An acidic surface interrupted by hydrophobic side chains poses a mixed problem: a binder must cover the nonpolar groups without stranding nearby carboxylates away from water or a polar partner. Here that surface, which also exposes a strand edge, belongs to a PqqD family protein from unclassified Candidatus Omnitrophota, and the binder is a nanobody. All structures and binding outcomes below are computed rather than measured.

Target sequence: MDNLSKVYKKSESIIEREIEGEMILIPMLSDTVDLEKGLFLTLNETAKEIWRRIDGKRKVLDIVEDLESIYEADKDDLMLDVVGLFEELIEREMVLEVGIERIETIYDGK

Starting nanobody: QVQLVESGGGLVQPGRSLRLSCAASGYSLSRLRMAWYRQAPGKQRELVASIRGNGRTNYADSVKGRFTISRDNGKNTVYLQMNSLKPEDTAVYYCNVWLFDYWGQGTQVTVSS

The predicted pose of the binder on its target:
Amino acid sequence: MDNLSKVYKKSESIIEREIEGEMILIPMLSDTVDLEKGLFLTLNETAKEIWRRIDGKRKVLDIVEDLESIYEADKDDLMLDVVGLFEELIEREMVLEVGIERIETIYDGK
Amino acid sequence: QVQLVESGGGLVQPGRSLRLSCAASGYSLSRLRMAWYRQAPGKQRELVASIRGNGRTNYADSVKGRFTISRDNGKNTVYLQMNSLKPEDTAVYYCNVWLFDYWGQGTQVTVSS
């Protein structure tokens, strides 16, 4: 799956809470079942920097390139790490892929 | 919830071997970097070994040639094979998923001289 060319936005159902430099992503749902399952995700500092860059506009590859300027890591390793985080966020429904059809529909009017 | 459970620790004589396991649940091992850390009494937690999704490994200098990290994605488990154990390897060993701040209770390794 080539996620590098895709754009994602944060789900509006996720609450961010920062504790001692770490970020906790908490699903906000209308029922209590997910609270009993403990389905939150705790991000370390690097993952927090990735999360902060999910803006509904940048491709995943653009995020990798931004982070490459900050971290002294092999680009291919960083790319694997970022893609791996996105796969986890997608599985947990914490991010949503932005569709190109919606962009064309919105722009239709002058 | 992501959970990591370390096991395989124990009391061993110098020169012996142990194999640690880290079983993950609530998390699908695929492409994320996994690492083993250790913390001896009165010391800061230190990186021992890591393995990335592409199989690349890194080791602390103090364990190179003696320890091997490996991964079995079908069992959702990461291993640390520890050979030629020394008293200075005595510590609580923790596994961790890079990018996430999940730590188990750890597993005690004691190498008595």
């Amino acid at each position: 799956m080539d996620n590098l060319s895709k754009v994602y936005k944060k789900s509006e159902s996720i609450i961010e809470r920062e504790i001692e430099g770490e970020m906790i992503l908490i699903p906000m749902l209308s029922d209590t079942v997910d609270l009993e399952k403990g389905l939150f995700l705790t991000l370390n500092e690097t993952a927090k920097e990735i999360w902060r860059r999910i803006d509904g506009k940048r491709k995943v590859l653009d995020i990798v390139e931004d982070l490459e300027s900050i971290y002294e890591a092999d680009k291919d390793d960083l790319m694997l790490d970022v893609v791996g985080l996105f796969e986890e966020l997608i599985e947990r429904e914490m991010v949503l892929e932005v569709g190109i059809e919606r962009i064309e529909t919105i722009y239709d009017g002058k | 919830q992501v959970q990591l459970v370390e096991s395989g620790g124990g009391l061993v004589q110098p020169g012996r071997s142990l194999r640690l396991s880290c079983a993950a649940s609530g998390y699908s091992l695929s492409r994320l970097r996994m690492a083993w850390y250790r913390q001896a009494p009165g010391k800061q937690r230190e990186l021992v070994a890591s393995i990335r999704g592409n199989g690349r490994t890194n080791y602390a200098d103090s364990v190179k040639g003696r320890f091997t990290i490996s991964r079995d994605n079908g069992k959702n488990t990461v291993y640390l094979q520890m050979n030629s154990l020394k008293p200075e390897d005595t510590a609580v060993y923790y596994c961790n998923v890079w990018l996430f701040d999940y730590w188990g209770q750890g597993t005690q390794v004691t190498v008595s001289s």

Numbering is sequential along each chain and follows no antibody scheme. In the starting model, the binder's CDR3 hydrogen-bonds to the backbone of target F40, T42 and N44, while its L99 and F100 lie among hydrophobic side chains. CDR1 and CDR2 face the target helix bearing D77, D81, E87 and E88. Each candidate edits the working design, meaning the best nanobody so far.

## Candidate 1: Y102H

Against the starting design, Y102H is predicted to bind better. In CDR3, tyrosine rests against target L41 and hydrogen-bonds to the backbone of target F40 and T42. Histidine keeps only the T42 bond, and binder L99 loses contact with target I50. These losses do not explain the gain. The edit is carried forward.

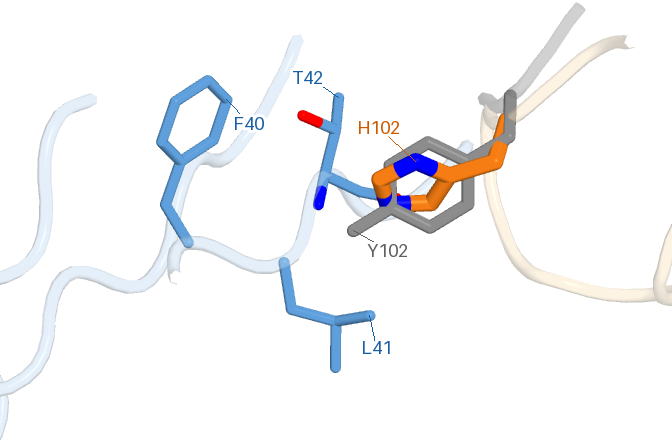
Y102H beside target F40, L41 and T42, with the old side chain gray, the new one orange and target residues blue. These views use one predicted model apiece and draw its polar contacts as dashes; some don't hold up in repeat predictions, and the text doesn't count them.

## Candidate 2: L32I

Under L32I, the modelled interface becomes neither stronger nor weaker. This CDR1 leucine lies against target G84, which isoleucine only grazes. The position appears to tolerate the change in branching, and the working design keeps L32.

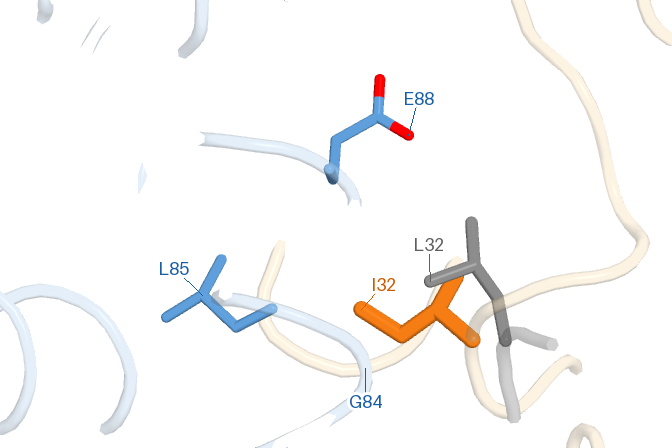
L32I with target G84, L85 and E88.

## Candidate 3: R52W, R56I and F100W

With R52W, R56I and F100W, predicted affinity worsens. Beforehand, CDR2 R52 forms salt bridges with target D77 and D81, and R56 with target D74 and D77, while CDR3 F100 contacts target L41, L43, L85 and E88. The candidate cannot be placed reliably. Lost charge pairing and added bulk are both plausible causes, and none of the edits is kept.

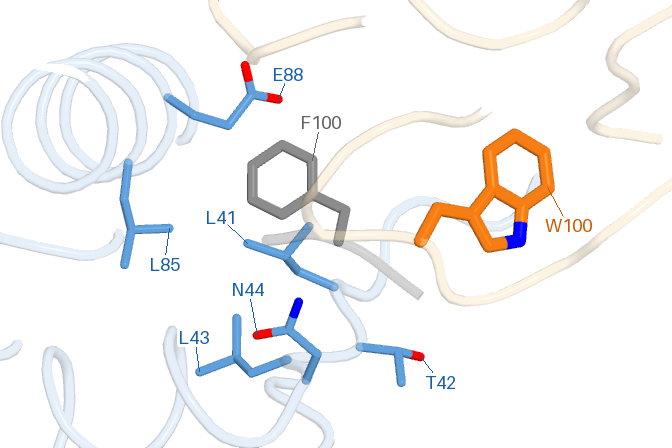
F100W with target L41, L43, L85 and E88.

## Candidate 4: R33T

Relative to the working design, R33T is predicted to be equivalent. In CDR1, a salt bridge to target D81 gives way to a hydrogen bond with the same residue, suggesting that a small neutral donor serves this carboxylate about as well as a cation. The edit is not adopted here.

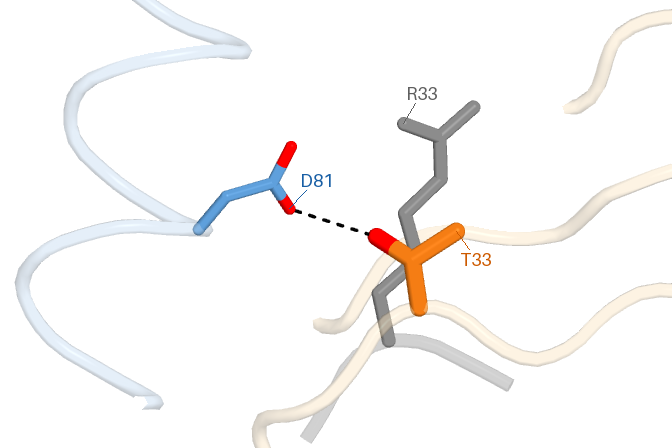
R33T with target D81.

## Candidate 5: F100R and H102E

Under F100R and H102E, the interface is expected to become far weaker. No dependable pose emerges to show what replaces the nonpolar contacts of F100 or the bond from H102 to the target T42 backbone. Arginine would bring charge among target leucines, and glutamate would add an acid against an acidic protein. Either could be costly, and both are discarded.

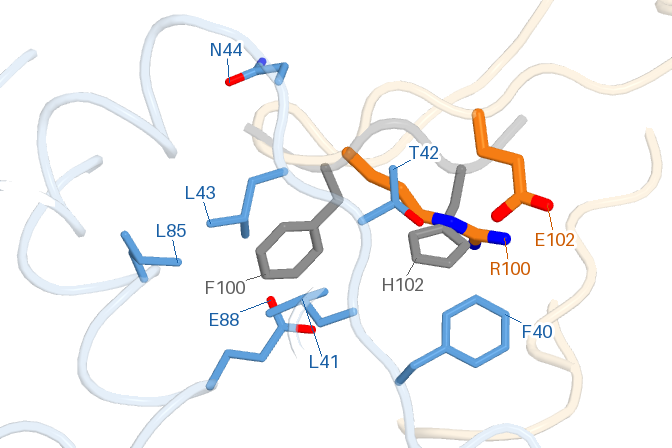
F100R and H102E with target F40 through N44, L85 and E88.

## Candidate 6: F100W

With F100W alone, computed affinity falls sharply. The nanobody has no reliable placement even with its CDR2 arginines intact. A reasonable inference is that the space bounded by target L41, L43, L85 and E88 accepts a phenyl ring but not the larger indole. The working design is unchanged.

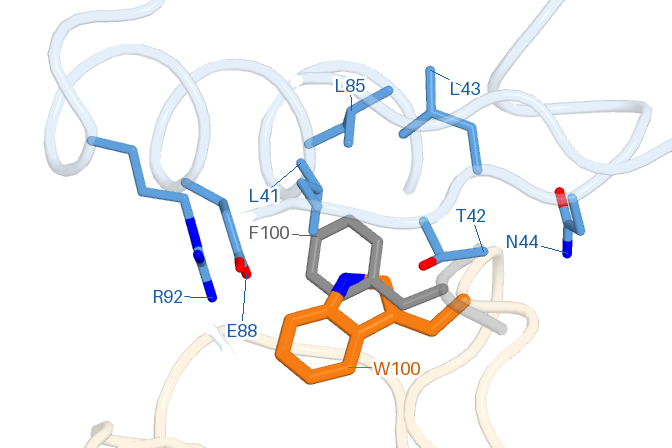
F100W with target L41, L43, L85, E88 and R92.

## Candidate 7: D101T

Compared with the working design, D101T is predicted to bind worse. The CDR3 aspartate sits near the like charge of target E22. Threonine hydrogen-bonds to E22, contacts target N44 and preserves the backbone pairing with target T42. However, binder L99 loses contact with target D81, and binder H102 loses its bond to T42. The branched side chain may unsettle the loop enough to outweigh the relief of repulsion, and the edit is dropped.

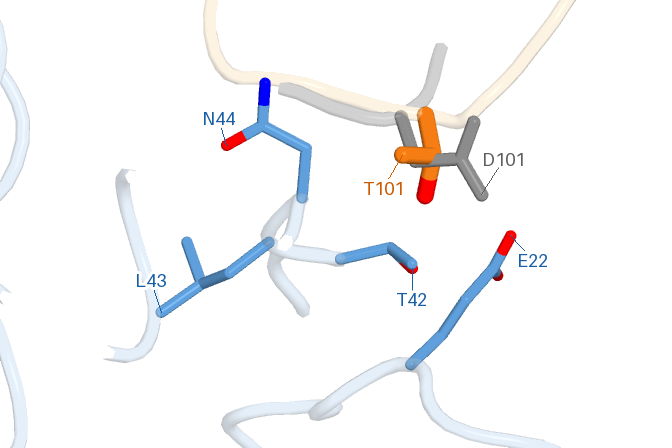
D101T with target E22, T42, L43 and N44.

## Candidate 8: N54Y

Under N54Y, predicted interface strength stays about the same. The CDR2 asparagine only brushes target L80, whereas tyrosine lies against it. Meanwhile, target D81 gains packing from binder R52 and loses it from binder L99. The added nonpolar contact brings no evident net benefit, so N54 stays.

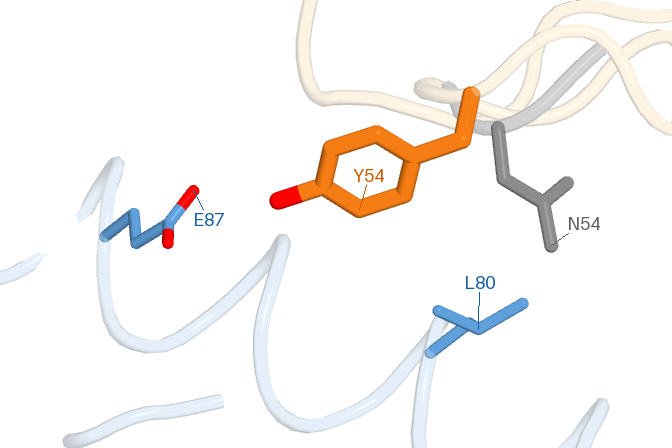
N54Y with target L80 and E87.

## Candidate 9: D101N

With D101N, predicted affinity is maintained. Asparagine replaces the like-charge approach to target E22 with a hydrogen bond and retains the contacts with target T42, while binder Q1 loses its packing against target G38. Neutralizing this position is apparently not enough for a gain, and the edit is not kept.

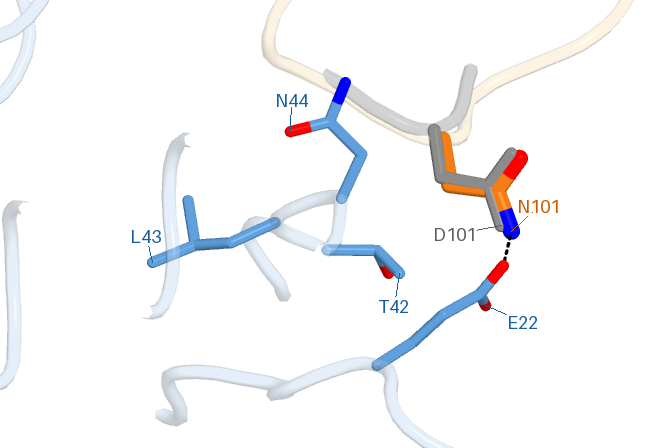
D101N with target E22, T42, L43 and N44.

## Candidate 10: F100Y

Against the working design, F100Y is predicted to be far worse. Tyrosine adds only a hydroxyl, yet the complex can no longer be modelled with confidence. The site around target L41, L43 and L85 may lack the room or the hydrogen-bond partner that this group needs. The edit is discarded.

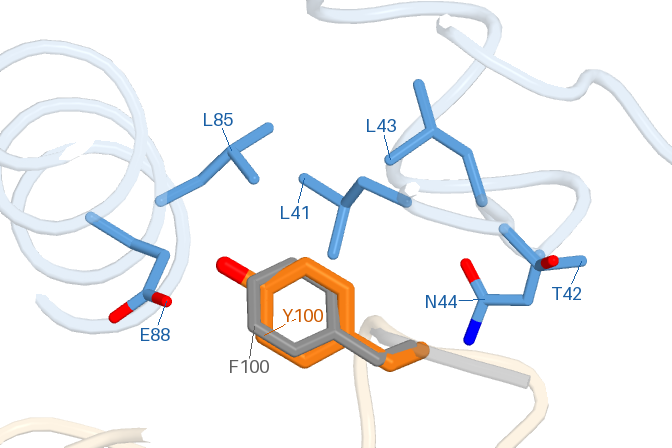
F100Y with target L41, L43, L85 and E88.

## Candidate 11: R56S and H102Y

Under R56S and H102Y, the modelled interface becomes weaker. Serine gives up the salt bridges to target D74 and D77 and finds no lasting partner. Tyrosine contacts target L41 and bonds to the backbone of target F40 instead of T42. Binder R31 also loses its salt bridge with target E87. Because H102Y reverses an earlier gain, the cost of R56S itself is uncertain. Neither edit is kept.

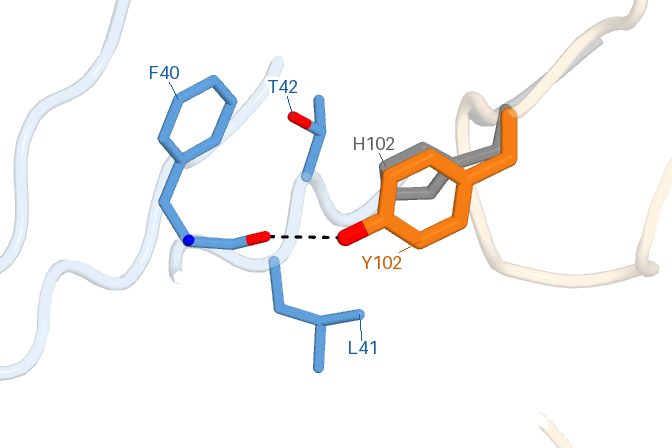
H102Y with target F40, L41 and T42.

## Candidate 12: S28T, R33T and D101S

With S28T, R33T and D101S, predicted affinity improves. In CDR1, S28 has no persistent contact, but T28 bonds through its backbone to target E88, and T33 exchanges the salt bridge to target D81 for a hydrogen bond. In CDR3, S101 hydrogen-bonds to target E22 in place of the like-charge approach and stays paired with target T42. Binder L99 regains target I50.

Serine may satisfy E22 without the disturbance seen with threonine at 101. However, only R33T has been isolated, with a neutral result, so the gain belongs to the set. All three edits enter the working design.

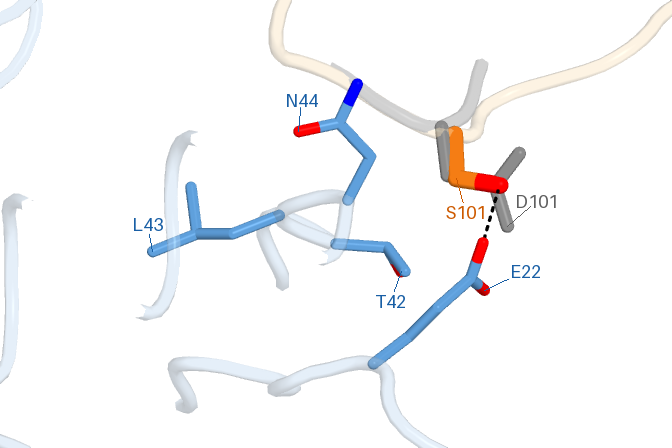
D101S with target E22, T42, L43 and N44.

## Candidate 13: H102Y

Relative to the updated working design, H102Y is predicted to bind far worse. Histidine now lies against target F40, L41 and T42, whereas tyrosine keeps only the packing and hydrogen bond at T42. Binder Q1 gains a backbone bond to target G38, but binder R56 loses its salt bridge to target D74, and binder S101 its packing against T42. The smaller ring may seat the whole nanobody better, and H102 stays.

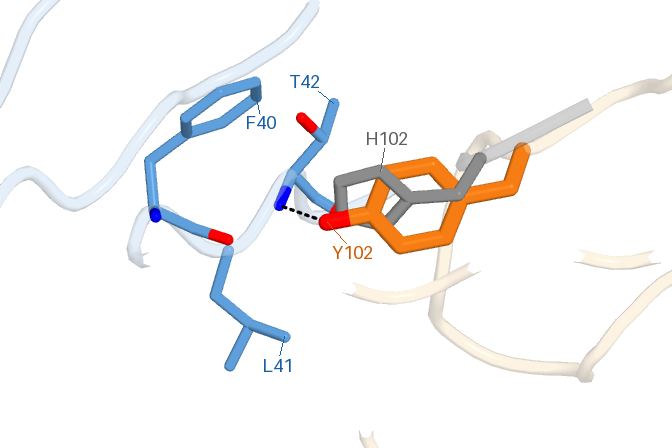
H102Y with target F40, L41 and T42.

## Candidate 14: R52S and F100L

Under R52S and F100L, the interface is predicted to become stronger. Serine trades the salt bridges to target D77 and D81 for a hydrogen bond to D77. Leucine keeps only target L41 among the phenylalanine's partners. CDR1 gains contacts, with binder R31 reaching target V83 and G84, and binder L32 reaching target D81. Smaller side chains may let that loop settle against the helix, although neither edit is tested alone. Both are carried forward.

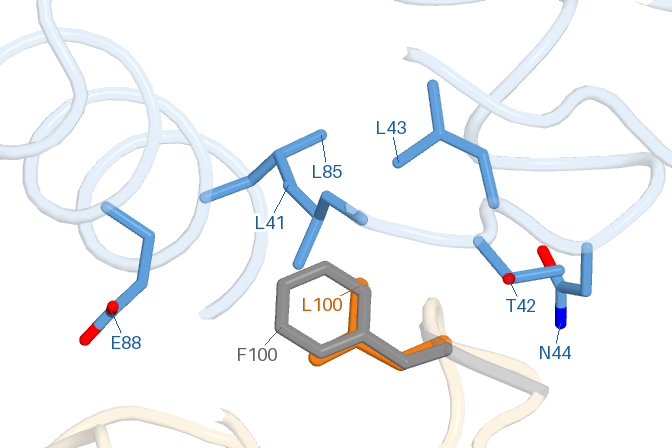
F100L with target L41, L43, L85 and E88.

## Candidate 15: L99M

With L99M, computed affinity is essentially unchanged. Methionine retains this CDR3 position's backbone bond to target N44 and its contacts with target A47, I50, D81 and L85, but not T46. Binder Q1 and T28 lose hydrogen bonds to target F40 and E88, respectively, and binder W98 loses target L78. A flexible nonpolar side chain seems an adequate substitute, but L99 remains.

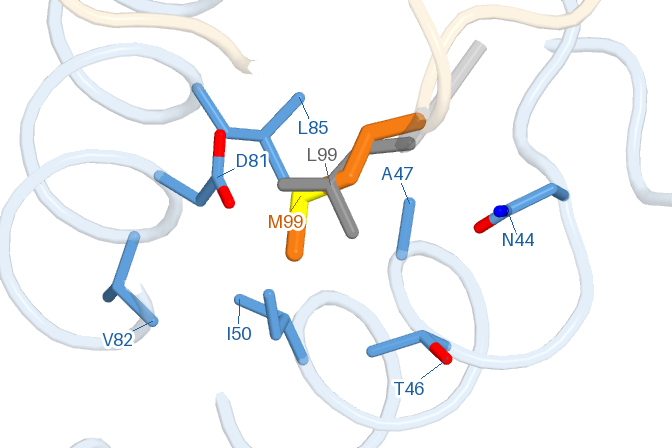
L99M with target N44, T46, A47, I50, D81 and L85.

## Candidate 16: T33P, S52T and L99T

Compared with the working design, the combination of T33P, S52T and L99T is predicted to be far worse. No trustworthy pose results, so explanations rest on the earlier contacts. T33 bonds to target D81 through both backbone and side chain, and proline can donate from neither. T52 adds a methyl group near target D77, while T99 is shorter and more polar than the leucine that reaches target A47, I50 and L85. These possible costs cannot be separated, and the set is discarded.

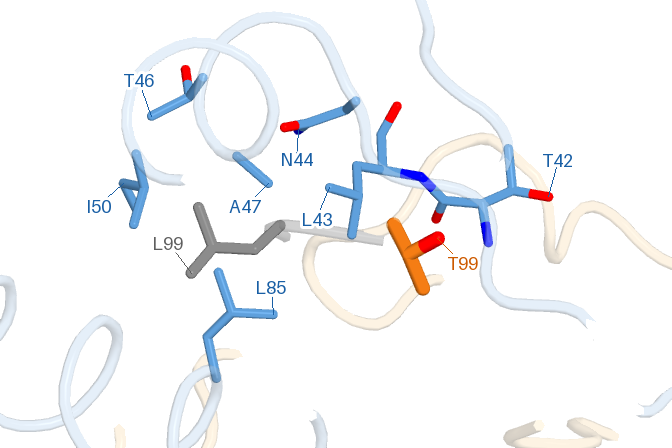
L99T, laid onto the earlier design's pose, with target N44, T46, A47, I50 and L85.

## Candidate 17: R31L, T33D and L100I

Under R31L, T33D and L100I, the interface is expected to become far weaker. The placement is again too uncertain to assign contacts. L31 cannot form the arginine's salt bridge to target E87, D33 would put a carboxylate beside target D81, and I100 alters the branching next to target L41. Poorer charge complementarity is a plausible cause, though no edit is isolated. None is kept.

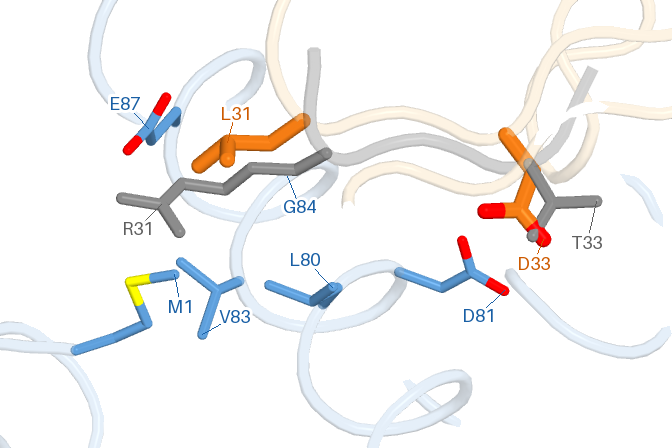
R31L and T33D with target L80, D81, V83, G84 and E87.

## The final design and the target's preferences

The best design is candidate 14, which carries S28T, R33T, R52S, F100L, D101S and Y102H. It is predicted to bind far better than the starting nanobody, and its interface is modelled with moderate confidence.

Final nanobody: QVQLVESGGGLVQPGRSLRLSCAASGYTLSRLTMAWYRQAPGKQRELVASISGNGRTNYADSVKGRFTISRDNGKNTVYLQMNSLKPEDTAVYYCNVWLLSHWGQGTQVTVSS

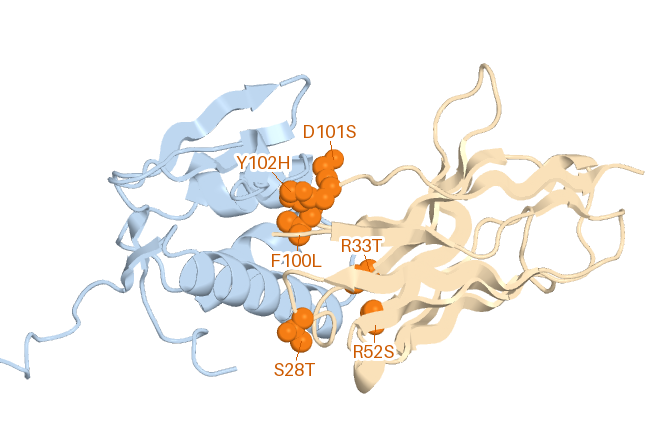
The final complex, with the target pale blue, the binder pale orange and side chains that differ from the start as orange spheres.

The predictions favor a CDR3 that pairs its backbone with target T42 and N44 and presents nonpolar side chains of moderate size at 99 and 100. Binder position 99 accepts leucine or methionine against target A47, I50 and L85, with binder W98 alongside on target T46 and L78. Binder position 100 accepts phenylalanine or, together with S52, leucine. Along the target strand, histidine is favored over tyrosine at binder 102, the best-supported single gain. A small neutral donor, serine, faces target E22 from binder 101, although its benefit appears only in combination.

Along the acidic helix, the predictions favor a mixture of cations and small hydroxyl groups. Binder R31 pairs with target E87 and binder R56 with target D74 and D77, while binder T33 and S52 hydrogen-bond to target D81 and D77, respectively. The clearest things to avoid in the binder are tryptophan or tyrosine at 100, threonine at 101 and tyrosine at 102. Combined edits also argue, less directly, against arginine or isoleucine at 100, threonine at 99, proline or aspartate at 33, glutamate at 102, and removal of the arginines at 31 and 56.